# Nanobody design against a DUF6922 domain-containing protein

The target is a DUF6922 domain-containing protein from Chloroflexota.

Target sequence: MSSMASSENTTTIEHPSSTNKLPSYTHRFFWDVDPMQLEIDEHYRYVVERLLEYGDLPAVRWLLAFFSPQDIIPVLQTSRRLSPFSANYWALFFDVNKENILCLSTPSLREPKPIWPY

Starting nanobody, numbered sequentially along the chain: QVQLQQSGGGLVQAGGSLRLSCAASGRDFEDRDMGWFRQAPGKEREFVGGIWGRESVTTYADSVRGRFTISRDDAKATVYLQMNSLKPEDTAVYYCATTKRGALISSVRSMKIWGQGTQVTVSS

In silico complex, binder last:
């Protein structure tokens, strides 16, 4: 168990909610920035959106431990970048009506972006 | 420079309703995410709920979900907190706050600009 509070002693195990920096095992999902420079609370939409779409199991576990549903659900609901597959999965996971999710309730955002015209 | 001016509040009996207003000055209101927080005597300031800018998507703390509703009027640059079915434990000073789009609205630390606070007292 690694959930000791950092305020109680001089030797501390980092609690996920006590840091504002991404764990190293999530960094590979942030290919367009230097992940060492991200501050989670300042860039939380970007962080959450990226991991909901691309994160592997360890990254998603961190995400769900670090953020509460009240912090994640608004990103799910307002994202213009989540794929319909990811948006549907997370809607079921969080028990959110699909009509309240922009990617699923707005036809132009719901369709996969074509690589070539129809 | 953004400034937040709160209004509303007061004394109400349990089961009653109140609406708080938070008017913003300055540009970019429609792109700003807004949060409502409250602080009861002797307690830390806690998140009540928030509304994301252009999408007007809302989120709520569990303690108020289903009773409180946040809305916005972009023409008046104002965010509202409609509080229904009020309980004595809702008694607190209520604050609106804002930050840049994309920052965490449920975090006191993330908020850059705060309203002056409005007392809400719910009598039993």
């Amino acid at each position: 168990m690694s959930s000791m509070a950092s305020s109680e002693n001089t030797t501390t195990i980092e609690h996920p909610s006590s840091t504002n920096k991404l764990p190293s095992y999530t960094h590979r999902f942030f290919w367009d920035v230097d992940p060492m420079q991200l501050e989670i609370d300042e860039h939380y939409r970007y962080v959450v959106e990226r991991l909901l779409e691309y994160g592997d199991l360890p990254a998603v576990r961190w995400l769900l431990a670090f953020f509460s549903p009240q912090d994640i659900i608004p990103v799910l609901q307002t994202s213009r970048r989540l794929s319909p597959f990811s948006a549907n999965y997370w809607a079921l996971f969080f028990d959110v009506n699909k009509e309240n999710i922009l990617c699923l309730s707005t036809p132009s955002l719901r369709e996969p972006k074509p690589i070539w015209p129809y | 420079q953004v400034q937040l001016q709160q209004s509303g509040g007061g004394l109400v009996q349990a089961g009653g309703s109140l609406r708080l207003s938070c008017a913003a000055s300055g540009r970019d209101f429609e792109d700003r995410d807004m949060g409502w927080f409250r602080q009861a005597p002797g307690k830390e300031r806690e998140f009540v709920g928030g509304i994301w800018g252009r999408e007007s998507v809302t989120t709520y703390a569990d303690s108020v979900r289903g009773r409180f509703t946040i809305s916005r009027d972009d023409a008046k640059a104002t965010v509202y907190l409609q509080m229904n079915s009020l309980k004595p434990e809702d008694t607190a000073v209520y604050y609106c706050a804002t930050t840049k789009r994309g920052a965490l609205i449920s975090s006191v630390r993330s908020m850059k600009i705060w309203g002056q606070g409005t007392q809400v007292t719910v009598s039993s």

All structures and effects on binding described here are computer predictions, not measurements.

## Trial 1

V57L/L104D is predicted to bind far worse than the starting design, which remains the current lead. In that design, the binder's Val57 in CDR2 rests against target Pro74, Gln77 and Thr78. Its Leu104 in CDR3 lies against target Asp41, Tyr44 and Asp71, with a backbone hydrogen bond to Asp41. The variant has no reliable placement. An aspartate beside the target's aspartates may be repelled, but the bulkier Leu57 could also contribute.

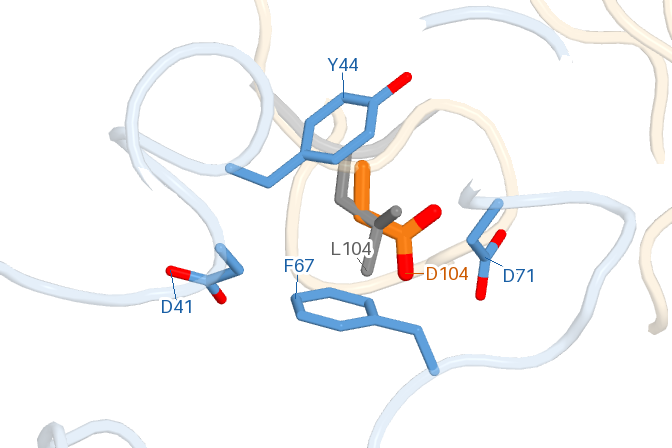
L104D overlaid on the earlier pose near target Asp41, Tyr44, Phe67 and Asp71, with the old side chain gray, the new one orange and target residues blue. In every panel, a dashed line is a polar contact in that particular model; the text follows the consensus of the predictions, so the two can differ.

## Trial 2

W52Y/L104I ranks higher and becomes the current lead. In CDR2, the binder's Trp52 touched target Tyr44, Arg45, Pro74 and Val75. The smaller Tyr52 keeps Tyr44 and Pro74 and adds a hydrogen bond to Tyr44. Ile104 preserves the leucine's contacts and also reaches target Phe67. Either change could account for the predicted gain.

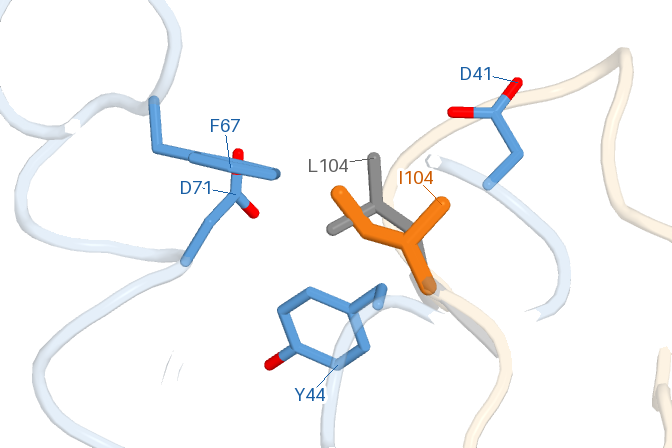
L104I with target Asp41, Tyr44, Phe67 and Asp71.

## Trial 3

G53A/I104L is predicted to strengthen binding, and both changes are carried forward. The restored Leu104 gives up target Phe67, while CDR2 position 53 has no lasting target contact as glycine or alanine. Elsewhere in the binder, Ser107 gains a hydrogen bond to target Asp41 and Ser110 settles against the same residue, but Tyr52 loses its hydrogen bond to Tyr44. Alanine may steady the loop, though its effect cannot be separated from the leucine's.

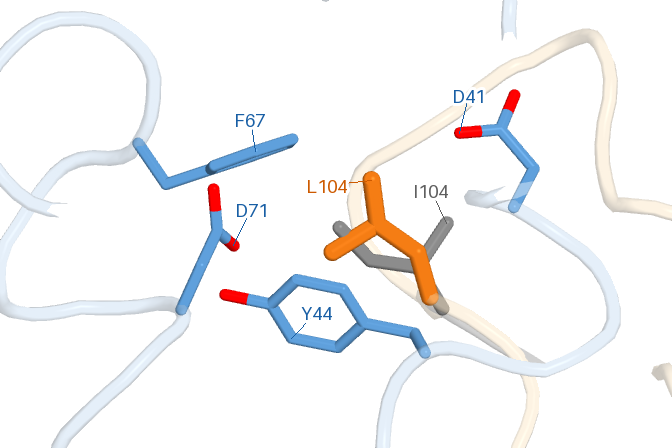
I104L with target Asp41, Tyr44, Phe67 and Asp71.

## Trial 4

With Y52W/L104S, predicted affinity is much lower, and the current lead stays. Binder Trp52 spreads across target Tyr44, Arg45, Pro74, Val75 and Thr78, where tyrosine touched only Pro74. Ser104 keeps the backbone bond to target Asp41, but its short side chain lies only against Tyr44. The binder also loses the salt bridge from Glu55 to target Arg80 and the contact of Arg109 with target Asn20. An underfilled site at 104 is a plausible, unconfirmed cause.

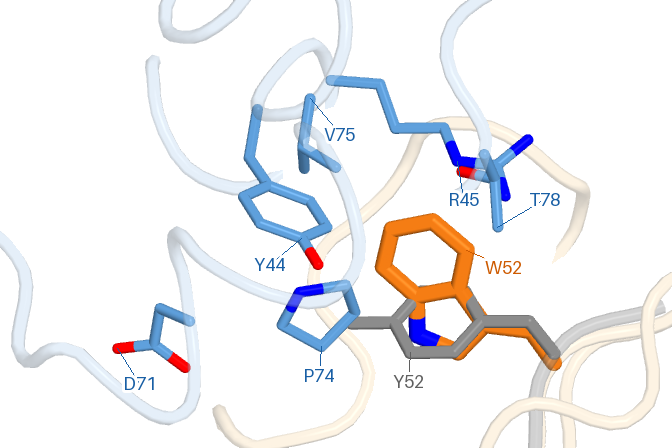
Y52W with target Tyr44, Arg45, Asp71, Pro74, Val75 and Thr78.

## Trial 5

L104N brings a large predicted loss and is dropped. The binder no longer docks convincingly. Asparagine is close to leucine in size but polar, which suggests that the nonpolar surface leucine offers target Tyr44 matters, and that a neutral amide beside Asp41 and Asp71 is no substitute.

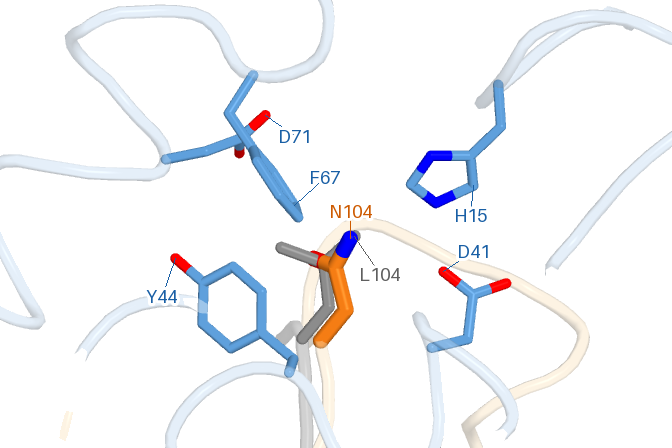
L104N with target His15, Asp41, Tyr44, Phe67 and Asp71.

## Trial 6

R101S/L104F ranks lower than the current lead and is not kept. In CDR3, Ser101 removes a positive charge from beside target Arg45 but forms no stable contact of its own. Phe104 retains the leucine's contacts and adds target Pro16 and Phe67, while binder Arg109 loses touch with target Asn20. Less apparent repulsion and broader contact do not add up to a predicted gain.

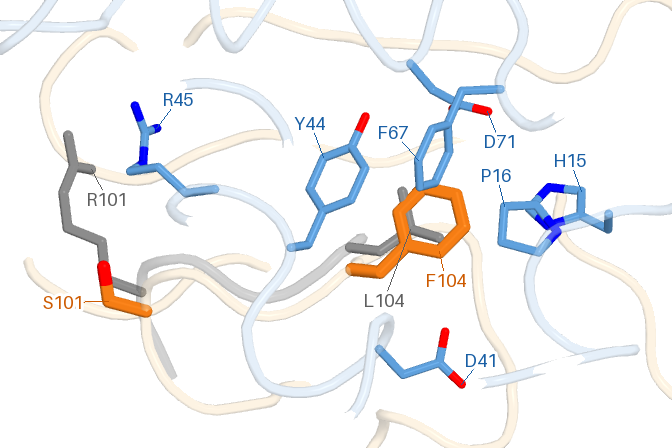
R101S/L104F with target His15, Pro16, Asp41, Tyr44, Arg45, Phe67 and Asp71.

## Trial 7

V57Q is predicted to weaken binding sharply, leaving the current lead in place. Binder Val57 fits against target Pro74, Gln77 and Thr78, whereas the glutamine variant finds no dependable pose. This helical surface probably suits a compact, nonpolar side chain better than a long, polar one.

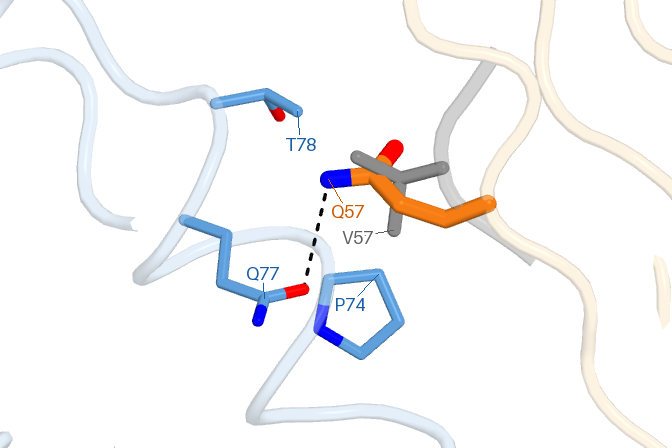
V57Q with target Pro74, Gln77 and Thr78.

## Trial 8

Y52W/M111K ranks far lower and is discarded. The binder's Tyr52 lay against target Pro74, and Met111 in CDR3 had no persistent target contact. The variant's position on the target is uncertain. Tryptophan was accommodated in the starting design, so the lysine may disturb CDR3 itself, but the contacts do not settle this.

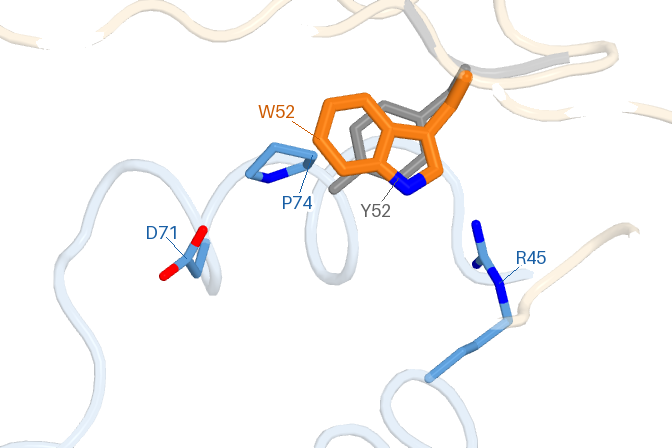
Y52W overlaid on the earlier pose near target Arg45, Asp71 and Pro74.

## Trial 9

Predicted affinity falls steeply with Y52G/A103S, so neither change is kept. Glycine removes the binder's ring from target Pro74, and serine adds a hydroxyl where Ala103 in CDR3 sits against target Glu42. No credible complex emerges. Losing the ring is the more drastic alteration, though either could be responsible.

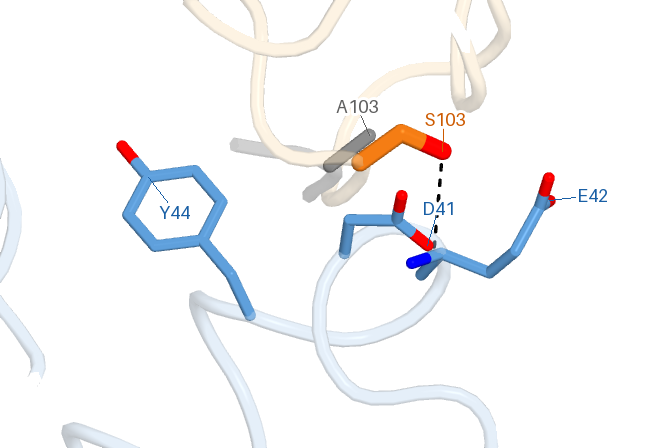
A103S with target Asp41, Glu42 and Tyr44.

## Trial 10

L104F alone is predicted to bind worse, and the current lead holds. Binder Phe104 keeps the backbone bond to target Asp41 and the contacts with Asp41, Tyr44 and Asp71, and it adds Phe67. The contacts do not explain the result, although a rigid ring may fit awkwardly beside the aspartates. This change could be enough to account for the lower rank in trial 6.

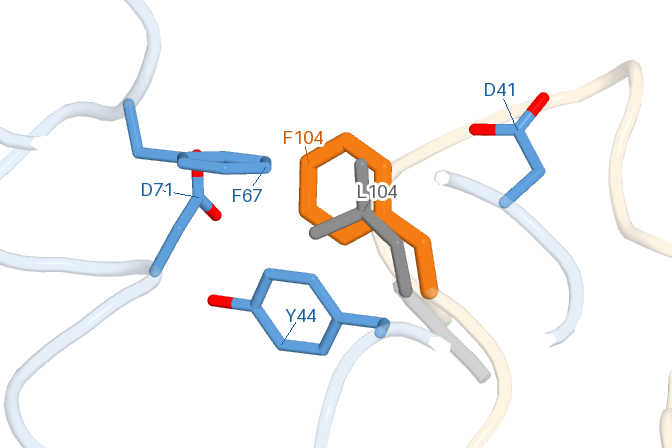
L104F with target Asp41, Tyr44, Phe67 and Asp71.

## Trial 11

Y52W/E55G gives a large predicted loss and is set aside. The binder's Glu55 in CDR2 lay against target Thr78 and paired with Arg80, neither of which a glycine side chain can replace. The variant cannot be placed with confidence. The missing salt bridge may matter, but so may the larger ring at 52, where tyrosine met target Pro74.

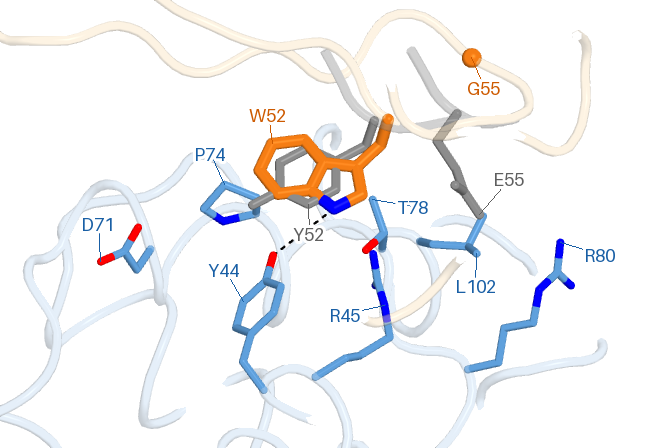
Y52W/E55G with target Tyr44, Arg45, Asp71, Pro74, Thr78, Arg80 and Leu102.

## Trial 12

G102L is predicted to bind much worse and is not adopted. Binder Gly102 brings the CDR3 backbone close enough to hydrogen-bond with the backbone of target Tyr44 and Arg45. With leucine there is no well-defined pose, probably because this close approach leaves no room for a bulky side chain.

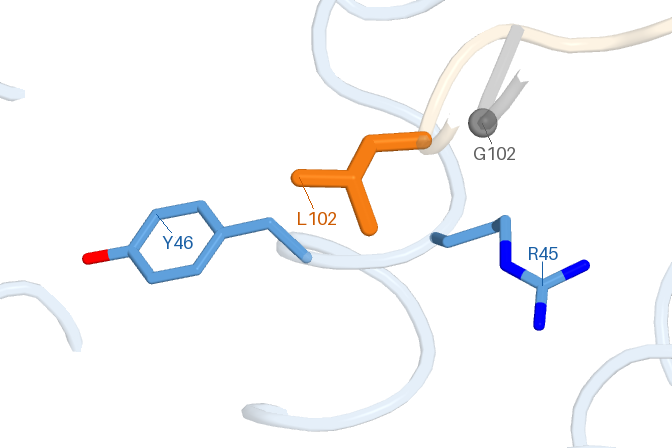
G102L with target Arg45 and Tyr46.

## Trial 13

E55D/S110Q ranks far below the current lead, which is retained. The docking becomes unreliable. Binder Asp55 keeps the negative charge but may be too short to reach target Arg80, while Gln110 adds bulk in CDR3 where serine sat against target Asp41. Their effects cannot be told apart.

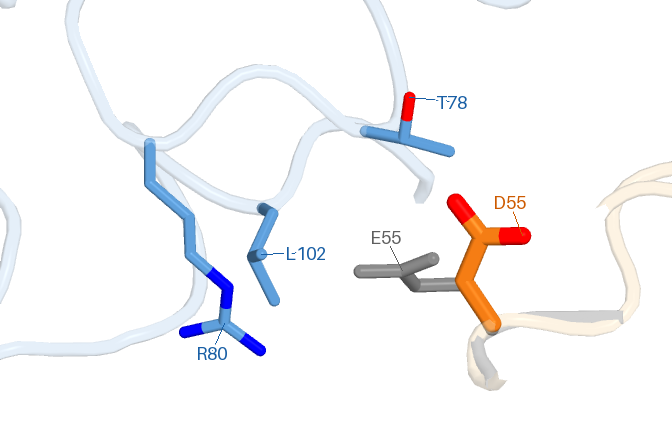
E55D overlaid on the earlier pose near target Thr78, Arg80 and Leu102.

## Trial 14

S110K is predicted to weaken binding greatly and is dropped. A positive charge might seem suited to a binder position touching target Asp41, yet no trustworthy pose results. The site may have room only for a small residue, which would also fit the result with glutamine in trial 13.

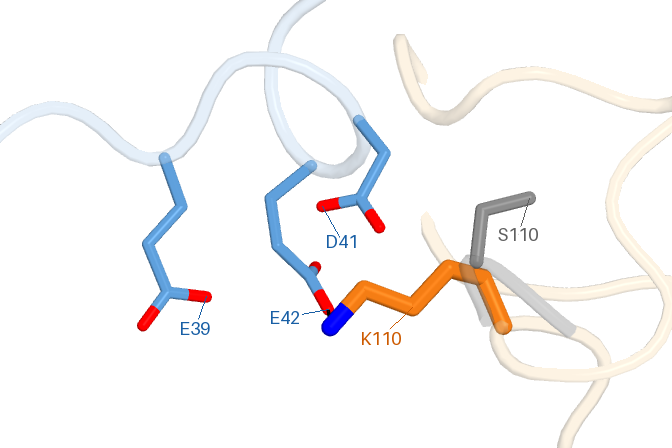
S110K with target Glu39, Asp41 and Glu42.

## Trial 15

L104R is predicted to bind better and becomes the current lead. Binder Arg104 keeps the backbone bond to target Asp41, lies along Asp41, Tyr44 and Phe67, and forms salt bridges with Asp41 and Asp71. The binder's Ser107 and Arg109 also close in on Asp41. Arginine probably suits this site because its hydrocarbon stem stands in for leucine while its charged tip engages the aspartates.

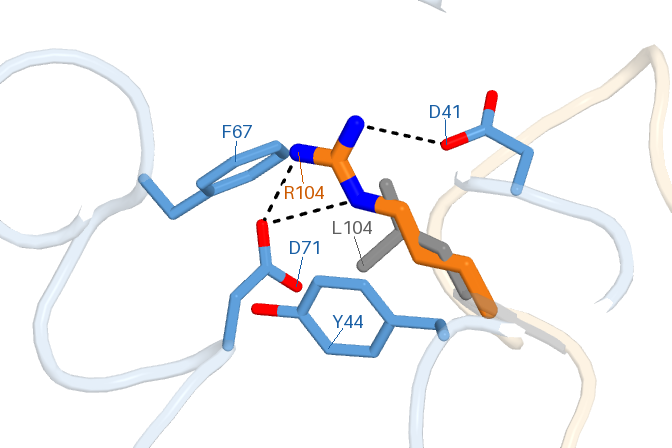
L104R with target Asp41, Tyr44, Phe67 and Asp71.

## Trial 16

With R109H, predicted affinity is far lower, so the current lead stands. In CDR3, Arg109 touched target Asn20 and formed a salt bridge with Asp41. The shorter, mostly neutral histidine holds no consistent contact, and binder Ser107 and Ser110 no longer press against Asp41. The arginine appears to secure this stretch of the loop.

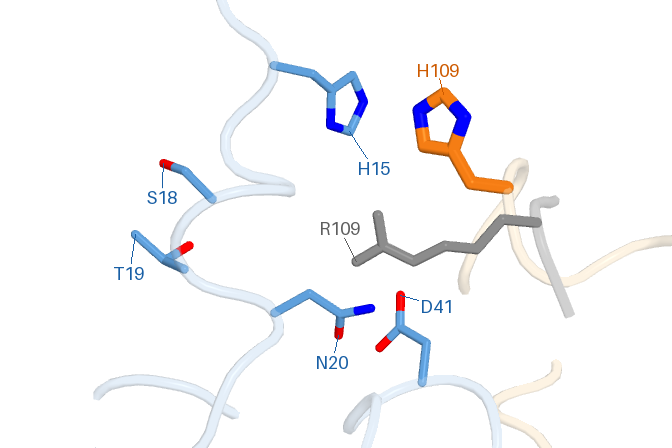
R109H with target His15, Ser18, Thr19, Asn20 and Asp41.

## The resulting design

The best design comes from trial 15 and carries W52Y/G53A/L104R relative to the start. It is predicted to bind far better than the starting nanobody, with a confidently modelled interface.

Its sequence: QVQLQQSGGGLVQAGGSLRLSCAASGRDFEDRDMGWFRQAPGKEREFVGGIYARESVTTYADSVRGRFTISRDDAKATVYLQMNSLKPEDTAVYYCATTKRGARISSVRSMKIWGQGTQVTVSS

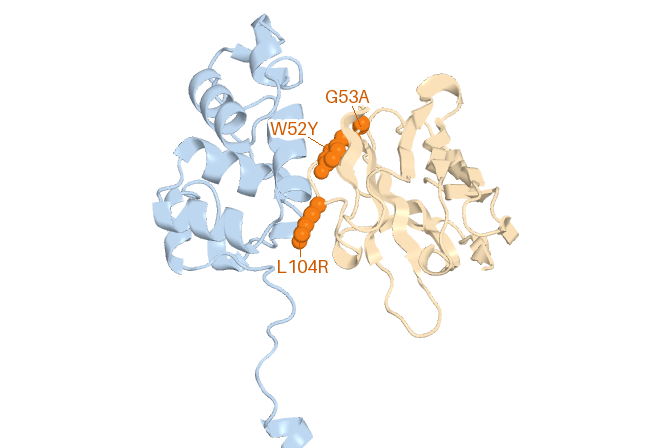
The whole complex, with the target pale blue, the binder pale orange and side chains that differ from the start as orange spheres.

## What this target wants from a binder

The predictions favor a CDR3 that brings positive charge to the target's acidic patch at defined positions. Binder Arg104 pairs with target Asp41 and Asp71, Arg109 with Asp41, and Lys112 with Glu42. At 104, arginine ranks above leucine, while phenylalanine and asparagine rank below it. Small binder residues allow a close fit: Gly102 against the backbone of target Tyr44 and Arg45, Ala103 against Glu42, Ser106 bonded to Asp71, and Ser107 and Ser110 beside Asp41.

In CDR2, the predictions favor a compact, nonpolar Val57 against target Pro74 and Thr78. The best design also has Tyr52 on Pro74, Ala53 beside it and Glu55 paired with target Arg80, though none of these positions was changed alone. Binder Thr59 and framework Asp62 add hydrogen bonds to target Gln70.

The predictions argue against bulk at binder positions 102 and 110, a long polar residue at 57, short polar residues at 104, and giving up the arginine at 109. Extra contacts or a nearby opposite charge do not by themselves ensure a predicted gain.